# Mutations in a nanobody modelled against a bacterial peptidoglycan binding-like domain

The nanobody covered a largely helical face of its target, a bacterial peptidoglycan binding-like domain-containing protein. This surface comprised a helix near the N-terminus, the loop following it and a helix near the C-terminus. All structures and binding effects described here were computed, and however reasonable they seem, they remain unmeasured predictions.

Target sequence: MSNNSEIKCLQTFLKSQGVDIYPEGFVTGYFGSLTRSAVIRFQEKYRVEILAPLGLFSGTGVVGPATRIKINFFLSDG

Starting nanobody sequence: QVKLQQSGGGLVQPGGSLRLSCAASESVSRPNIMGWYRQAPGNQRELVATITSGGSAYYADSVKGRFTISRDNAKNTVYLQMNNLEPGDTAVYYCNLEVPRRGFLLEEYWGQGTQVTVSS

Co-folded model of the target and the binder:
């Protein structure tokens, strides 16, 4: 369940970013196609910070280091 | 520790209306989701409606068009306006706050529950 709890946190965060990012809004703890699509939309909204440094135009759907940094930026405000 | 204090609820006839309120004991500036879940006897707790700190709302299919969720971030309060109530809406309604944080951790808070009974 610990990997499921990280995925629930990701899904809750993506849901918090609005219907444009995660219209389905399911928080399941399992990384499926809907979650992947939401990650892609998030990466493309923040293309300058996430994708451009990697030389990419399109979202990957993979929560790698650049994506984690951007997410953690949103989660670090007190 | 954030505490969620619920108010509202009660007994209404079919077709009636109720408004539930839930106030958080402190503000949360990070992205978060507040919402309402309900549980009838013998059933699992089910999502009714959620609203993000940015104002995006999600509804269970069974309540769309009848229930409206809203949020006042200045008062740290979420509201559920329930119209055209049906006997099937009878349940204990729980307020929920979910706050993702660094390290991919999720803080979850629940209210005490408020009974809603729809009966003639």
């Amino acid at each position: 369940m610990s990997n499921n709890s990280e995925i629930k946190c990701l899904q809750t965060f993506l849901k918090s970013q609005g219907v444009d990012i995660y219209p389905e809004g399911f928080v399941t703890g399992y990384f499926g196609s809907l979650t992947r699509s939401a990650v892609i939309r998030f990466q493309e909204k923040y293309r300058v910070e996430i994708l451009a440094p990697l030389g990419l135009f399109s979202g990957t759907g993979v929560v790698g280091p650049a994506t984690r940094i951007k997410i953690n930026f949103f989660l670090s405000d007190g | 520790q954030v505490k969620l204090q619920q108010s509202g609820g009660g007994l209404v006839q079919p077709g009636g209306s109720l408004r539930l309120s839930c106030a958080a004991s402190e503000s949360v500036s990070r992205p978060n989701i507040m919402g309402w879940y309900r549980q009838a006897p013998g059933n699992q707790r089910e999502l009714v409606a959620t609203i993000t700190s940015g104002g995006s709302a999600y509804y269970a299919d069974s309540v769309k068009g009848r229930f409206t969720i809203s949020r006042d971030n200045a008062k740290n309060t979420v509201y559920l306006q329930m119209n055209n109530l049906e006997p099937g809406d009878t349940a204990v309604y729980y307020c929920n706050l979910e706050v993702p944080r660094r390290g991919f951790l999720l803080e979850e808070y629940w209210g005490q529950g408020t009974q809603v009974t729809v009966s003639s």

Residues were numbered sequentially along each chain, without an antibody numbering scheme. Each mutant was built on and compared with the baseline, the best design up to that point, which was initially the starting nanobody.

## E98L

The E98L mutant was predicted to bind far worse and was not kept. Glu98, in the nanobody's CDR3, had only grazed target Thr12, yet with leucine there the model found no reliable pose. So marginal a contact did not explain the loss.

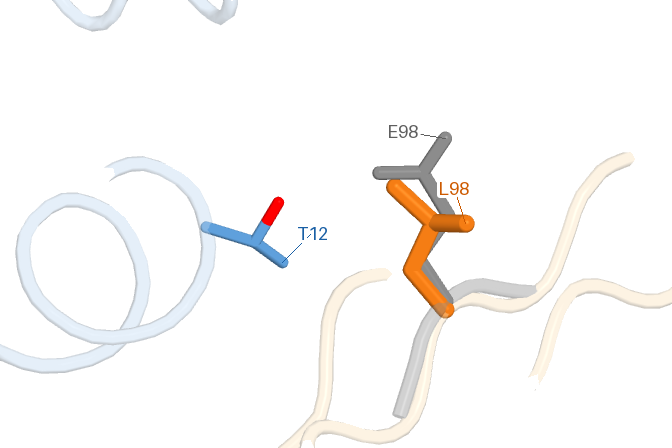
E98L near target Thr12, with the mutant laid onto the baseline pose and the old side chain in gray, the new in orange and the target in blue. The close-ups each come from a single predicted structure, whose polar contacts are dashed; the text counts only contacts that most of the models share.

## Y58F

Y58F left predicted affinity about the same, and the baseline stood. Tyr58 in CDR2 had lain against target Lys15, Val19, Pro23, Glu24 and Gly25 and hydrogen-bonded to the backbone of Tyr22. Phenylalanine gave up that bond and the Pro23 contact but kept the rest, suggesting that the ring mattered more than its hydroxyl.

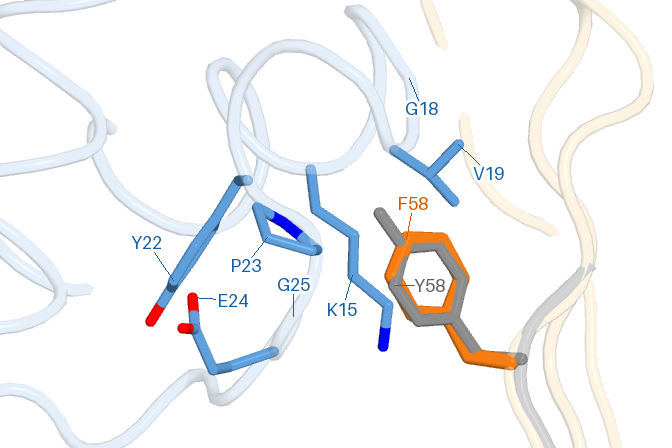
Y58F beside target Lys15, Gly18, Val19 and Tyr22 through Gly25.

## Y58W

With Y58W the modelled interaction became weaker, so tyrosine stayed. Trp58 made no persistent contact with the target loop that tyrosine had covered. New packing of nanobody Thr50 on target Lys15 and a backbone hydrogen bond from nanobody Gly103 to target Asn72 did not compensate. The indole was probably too large for a site that accepted a single ring.

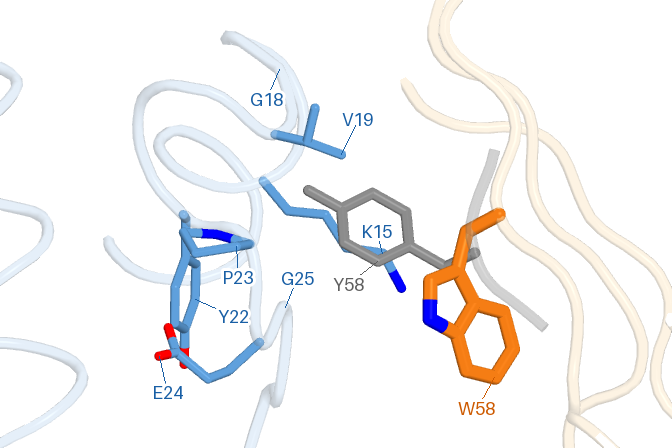
Y58W beside target Lys15, Gly18, Val19 and Tyr22 through Gly25.

## L106H

L106H made the nanobody far less likely to bind, by the model, and was discarded. Leu106 in CDR3 had rested on Lys8, Cys9 and Thr12 of the target's N-terminal helix, whereas the mutant had no dependable pose. A flat, polar imidazole probably could not replace leucine's nonpolar packing there.

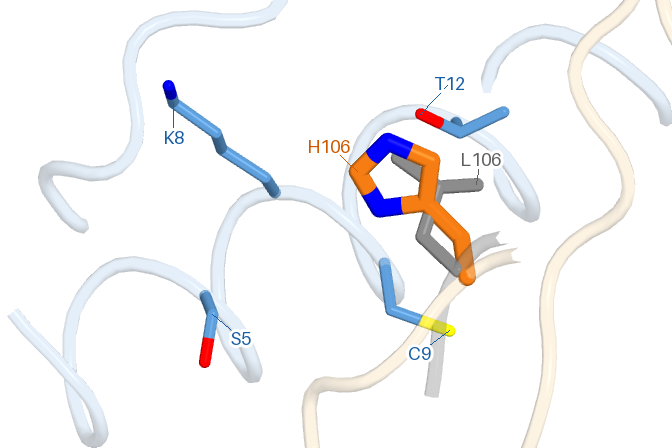
L106H near target Ser5, Lys8, Cys9 and Thr12, with the mutant laid onto the baseline pose.

## L106F

Predicted affinity fell sharply with L106F, and leucine was retained. The nanobody adopted a different pose, in which Phe106 met target Gly32 and Ser33 instead of Lys8, Cys9 and Thr12. Since both a polar and a nonpolar ring had fared badly, the original site appeared to depend on leucine's shape as well as its hydrophobicity.

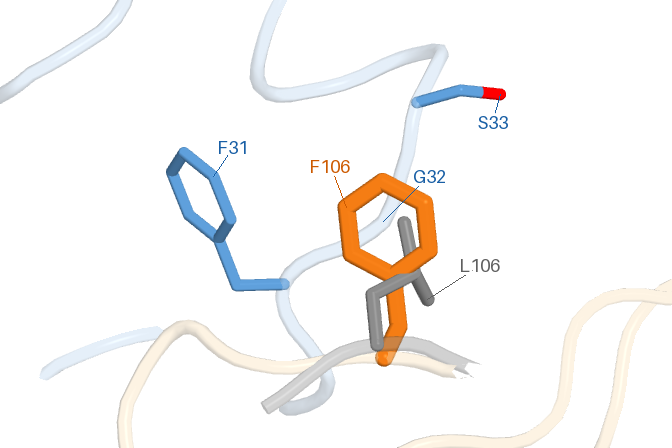
L106F near target Phe31, Gly32 and Ser33, with the baseline nanobody laid onto the new pose.

## P31Y, R102S and F104S

The mutant combining P31Y, R102S and F104S was predicted to bind much worse and was dropped. In the baseline, Pro31 in CDR1 had touched target Phe74, and Arg102 in CDR3 had met target Leu75 and Ser76. Nanobody Phe104 had bridged the helices through target Glu6, Cys9, Leu10, Arg68 and Ile71. No credible pose remained. The small serines plausibly removed too much packing, although no single mutation could be blamed.

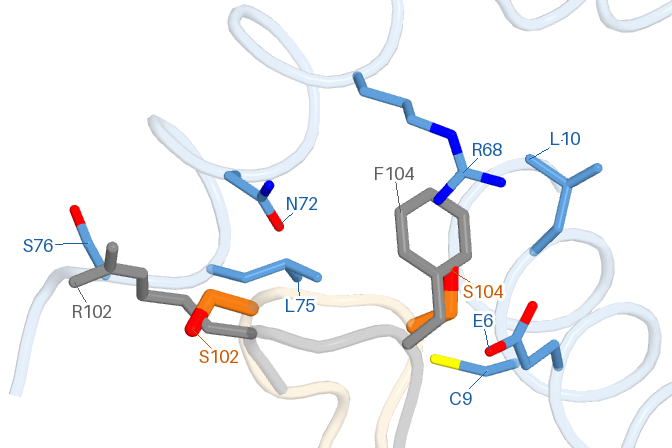
F104S and R102S near target Glu6, Cys9, Leu10, Arg68, Asn72, Leu75 and Ser76, with the mutant laid onto the baseline pose.

## T52N, Y58H and F104D

Together, T52N, Y58H and F104D greatly weakened the modelled interaction and were rejected. They altered CDR2's Thr52, which had touched target Ser16, along with the nanobody rings on the target loop and between the helices. The model could not place this mutant with confidence. Aspartate would have brought negative charge near target Glu6 and the nonpolar Leu10 and Ile71, but its effect was not isolated.

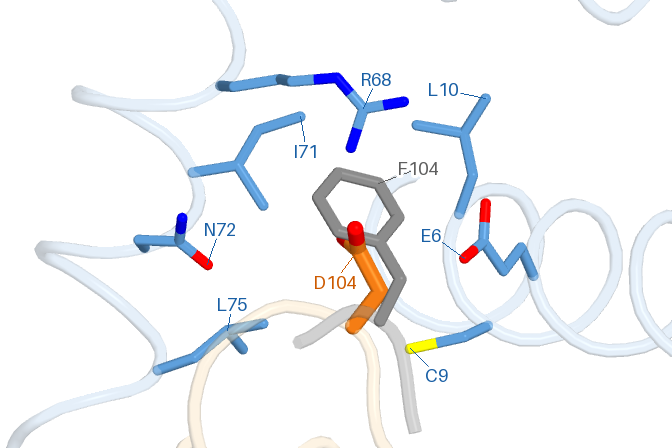
F104D near target Glu6, Cys9, Leu10, Arg68, Ile71, Asn72 and Leu75, with the mutant laid onto the baseline pose.

## G103V

G103V caused a large decrease in predicted affinity, so glycine was kept. Gly103 in CDR3 had skimmed target Glu6 and Asn72, and valine skimmed only Asn72. Elsewhere, nanobody Arg30, Arg102 and Phe104 lost target Asp77, Ser76 and Leu10, respectively. Glycine permits backbone angles unfavorable to valine, so the mutation may have distorted CDR3.

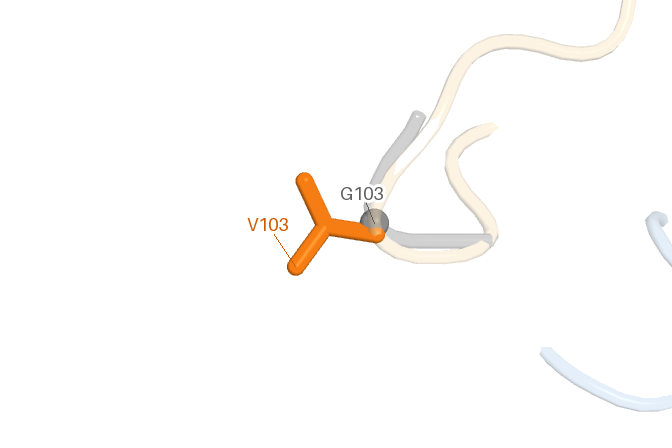
Close-up of G103V, with no target residue near enough to be drawn.

## F104Y

The F104Y mutant was about as likely to bind as the baseline, by the model, and did not replace it. Tyr104 met target Met1 and Glu6, giving up phenylalanine's contacts with Cys9, Leu10, Arg68 and Ile71. Nanobody Arg30, Ile33 and Tyr58 also lost contacts. However, nanobody Ser56 gained packing on target Gly18 and a hydrogen bond to the Val19 backbone, while nanobody Arg102 reached target Asn72. These changes may have offset one another.

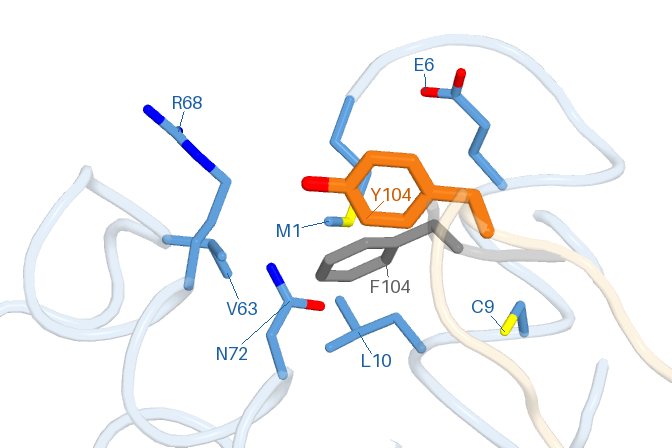
F104Y among target Met1, Glu6, Cys9, Leu10, Val63, Arg68 and Asn72.

## I33L

I33L decreased predicted affinity and was not carried forward. Ile33 in CDR1 had sat against target Thr12, Lys15 and Ser16, whereas Leu33 met target Phe26 and Leu34 in a different pose. The two side chains are the same size, so branching close to the backbone may have mattered for the fit against the helix.

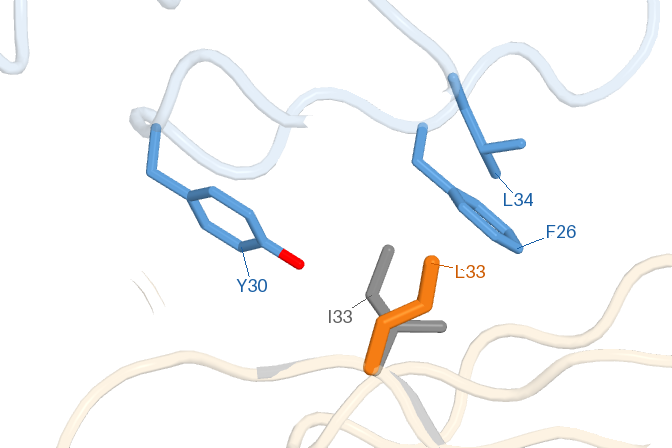
I33L near target Phe26, Tyr30 and Leu34, with the baseline nanobody laid onto the new pose.

## I33V

The I33V mutant was predicted to bind better and became the baseline. Val33 retained target Lys15 but not Thr12 or Ser16, and nanobody Arg30 lost its packing on target Asp77, so the contacts did not explain the gain. Valine keeps isoleucine's β-branch with one carbon fewer, which perhaps allowed an easier fit.

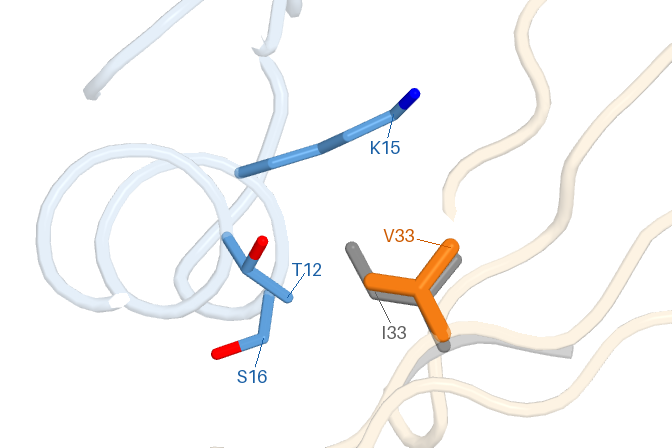
I33V beside target Thr12, Lys15 and Ser16.

## P31F

P31F strengthened the modelled interaction and joined I33V in the baseline. Where CDR1's proline had reached only target Phe74, phenylalanine also contacted Phe13, Ser16 and Leu75. Nanobody Phe104 additionally gained target Asn72. The larger ring probably helped by covering a hydrophobic patch shared by the two helices.

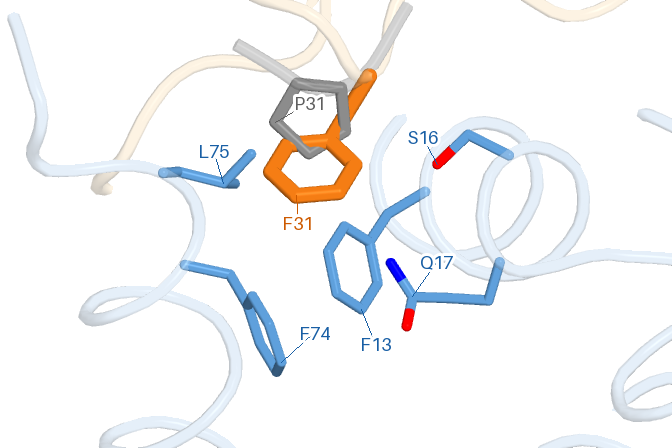
P31F among target Phe13, Ser16, Gln17, Phe74 and Leu75.

## R101Y

R101Y left the nanobody much less likely to bind, by the model, and was set aside. Both side chains at this CDR3 position only brushed target Cys9 and Leu75. However, nanobody Phe31 lost target Phe13 and Leu75, and nanobody Pro100 also lost Phe13. Gains elsewhere joined nanobody Arg30 to the target Leu75 backbone, nanobody Leu47 to target Phe26, and nanobody Glu108 to target Lys8 by a salt bridge. These apparently could not offset the lost hydrophobic packing.

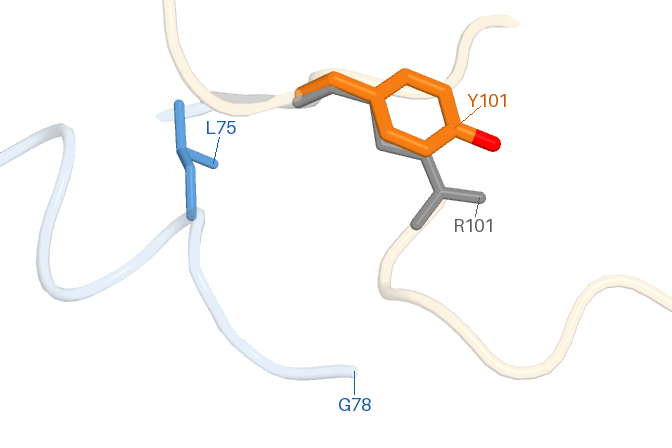
R101Y near target Leu75 and Gly78.

## S56N

Predicted affinity was essentially unchanged by S56N, which was not adopted. Ser56 in CDR2 had lightly touched target Gly18 and Val19, and the longer asparagine settled against Val19. This added contact with the loop seemed to contribute little.

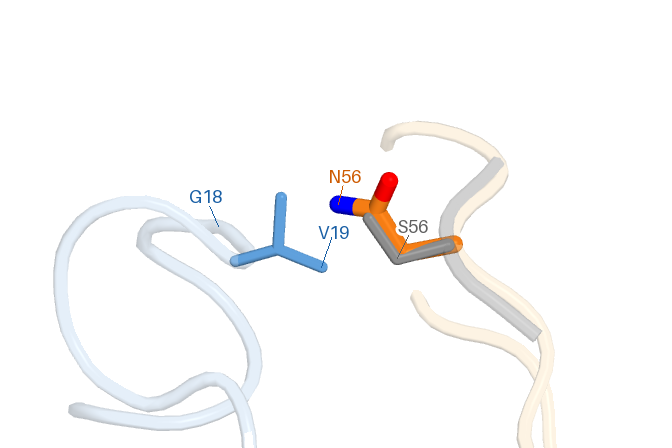
S56N beside target Gly18 and Val19.

## S56N, E98L and L105R

The combination of S56N, E98L and L105R increased predicted affinity, and all three entered the baseline. Nanobody Asn56 again lay against target Val19. In CDR3, Leu98 grazed target Val27 as well as Thr12, while Arg105, like the leucine before it, hardly reached target Cys9.

These contacts did not account for the gain. S56N alone had been neutral, E98L had been very unfavorable in the starting design, and L105R was not tested separately. The effect of Leu98 therefore seemed to depend on the surrounding sequence, and no single mutation could be credited.

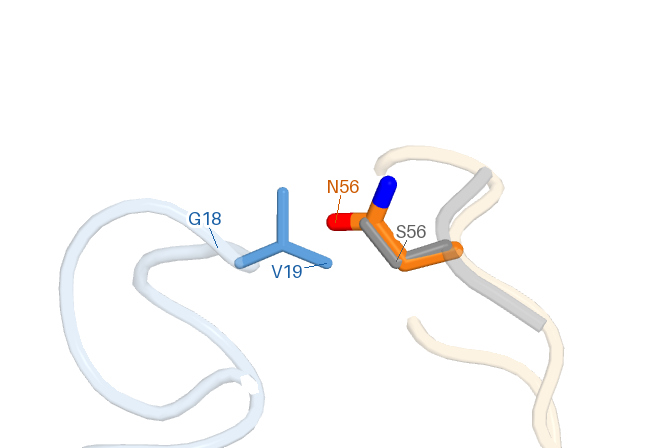
S56N in the triple mutant, beside target Gly18 and Val19.

## T50Y, R105W and L106Y

With T50Y, R105W and L106Y, the modelled interaction became far weaker, and the baseline was retained. Thr50 in CDR2 had hydrogen-bonded to target Lys15. In CDR3, Arg105 had brushed target Cys9, and Leu106 had covered target Lys8, Cys9 and Thr12. The mutant yielded no trustworthy pose. This agreed with the earlier results for rings at position 106, though the other bulky substitutions may have contributed.

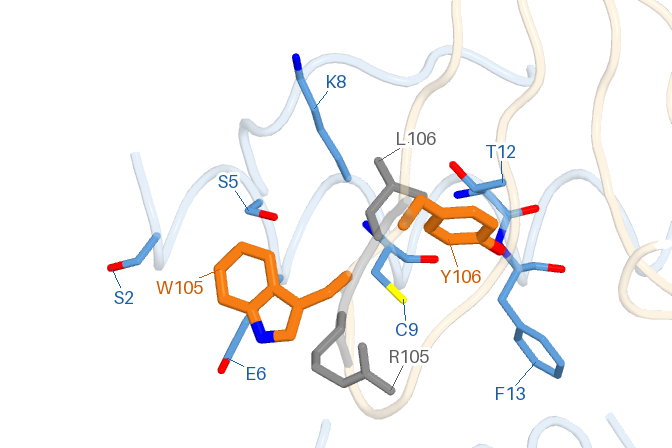
L106Y and R105W near target Ser5, Glu6, Lys8, Cys9, Thr12 and Phe13, with the mutant laid onto the baseline pose.

## S53A

The S53A mutant was predicted to bind about as well as the baseline and was not kept. Neither serine nor alanine at this CDR2 position made lasting contact with the target, which probably explained why the hydroxyl was dispensable.

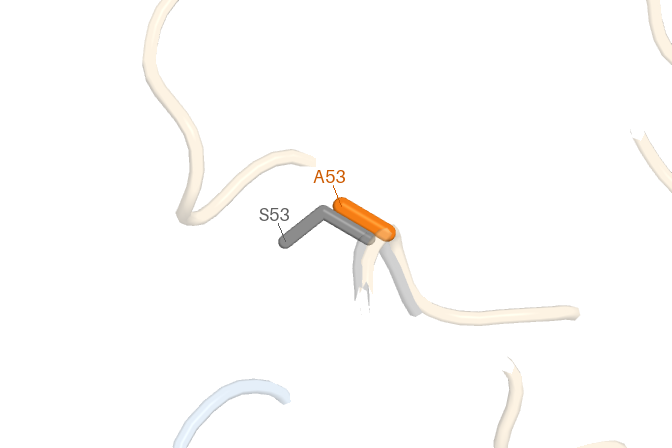
Close-up of S53A, with no target residue near enough to be drawn.

## The best design and the target's preferences

The best design carried P31F, I33V, S56N, E98L and L105R. It was predicted to bind far better than the starting nanobody, with a confidently modelled interface.

Final nanobody sequence: QVKLQQSGGGLVQPGGSLRLSCAASESVSRFNVMGWYRQAPGNQRELVATITSGGNAYYADSVKGRFTISRDNAKNTVYLQMNNLEPGDTAVYYCNLLVPRRGFRLEEYWGQGTQVTVSS

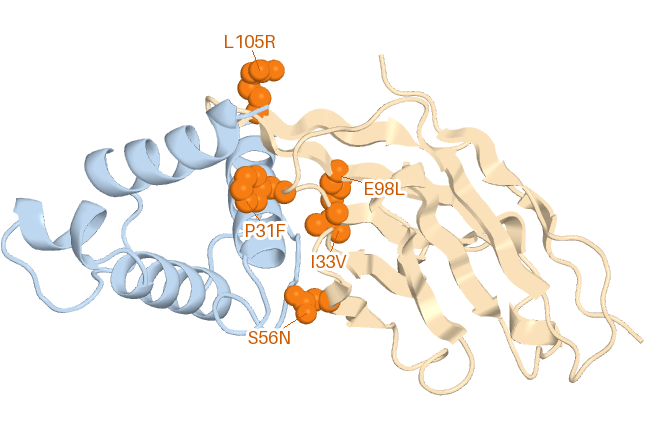
The final complex, with the target in pale blue, the nanobody in pale orange and side chains differing from the start as orange spheres.

The predictions favored well-fitted nonpolar packing across both target helices. Nanobody Phe31 covered the patch around target Phe13, Phe74 and Leu75, supported by nanobody Pro100. Nanobody Phe104 lay between the helices, reaching target Leu10, Val63 and Ile71 among others. Tyrosine was tolerated there, whereas serine and aspartate appeared only in very unfavorable combinations. Along the N-terminal helix, the model preferred leucine at nanobody position 106 and a small β-branched residue at 33, where valine contacted target Thr12 and Lys15 in the final complex.

The target loop suited tyrosine or phenylalanine at nanobody position 58, whose hydrogen bond appeared optional. Other polar contacts in the final model included hydrogen bonds from nanobody Thr50 to target Lys15 and from the nanobody Gly103 backbone to target Asn72, and a salt bridge between nanobody Arg30 and target Asp77.

In the nanobody, the predictions argued against rings at 106, tryptophan at 58 and leucine at 33. They also favored keeping Gly103 and Arg101, whose replacement disturbed neighboring contacts despite their own limited packing. Leu98 was favored only in the later baseline, alongside Asn56 and Arg105.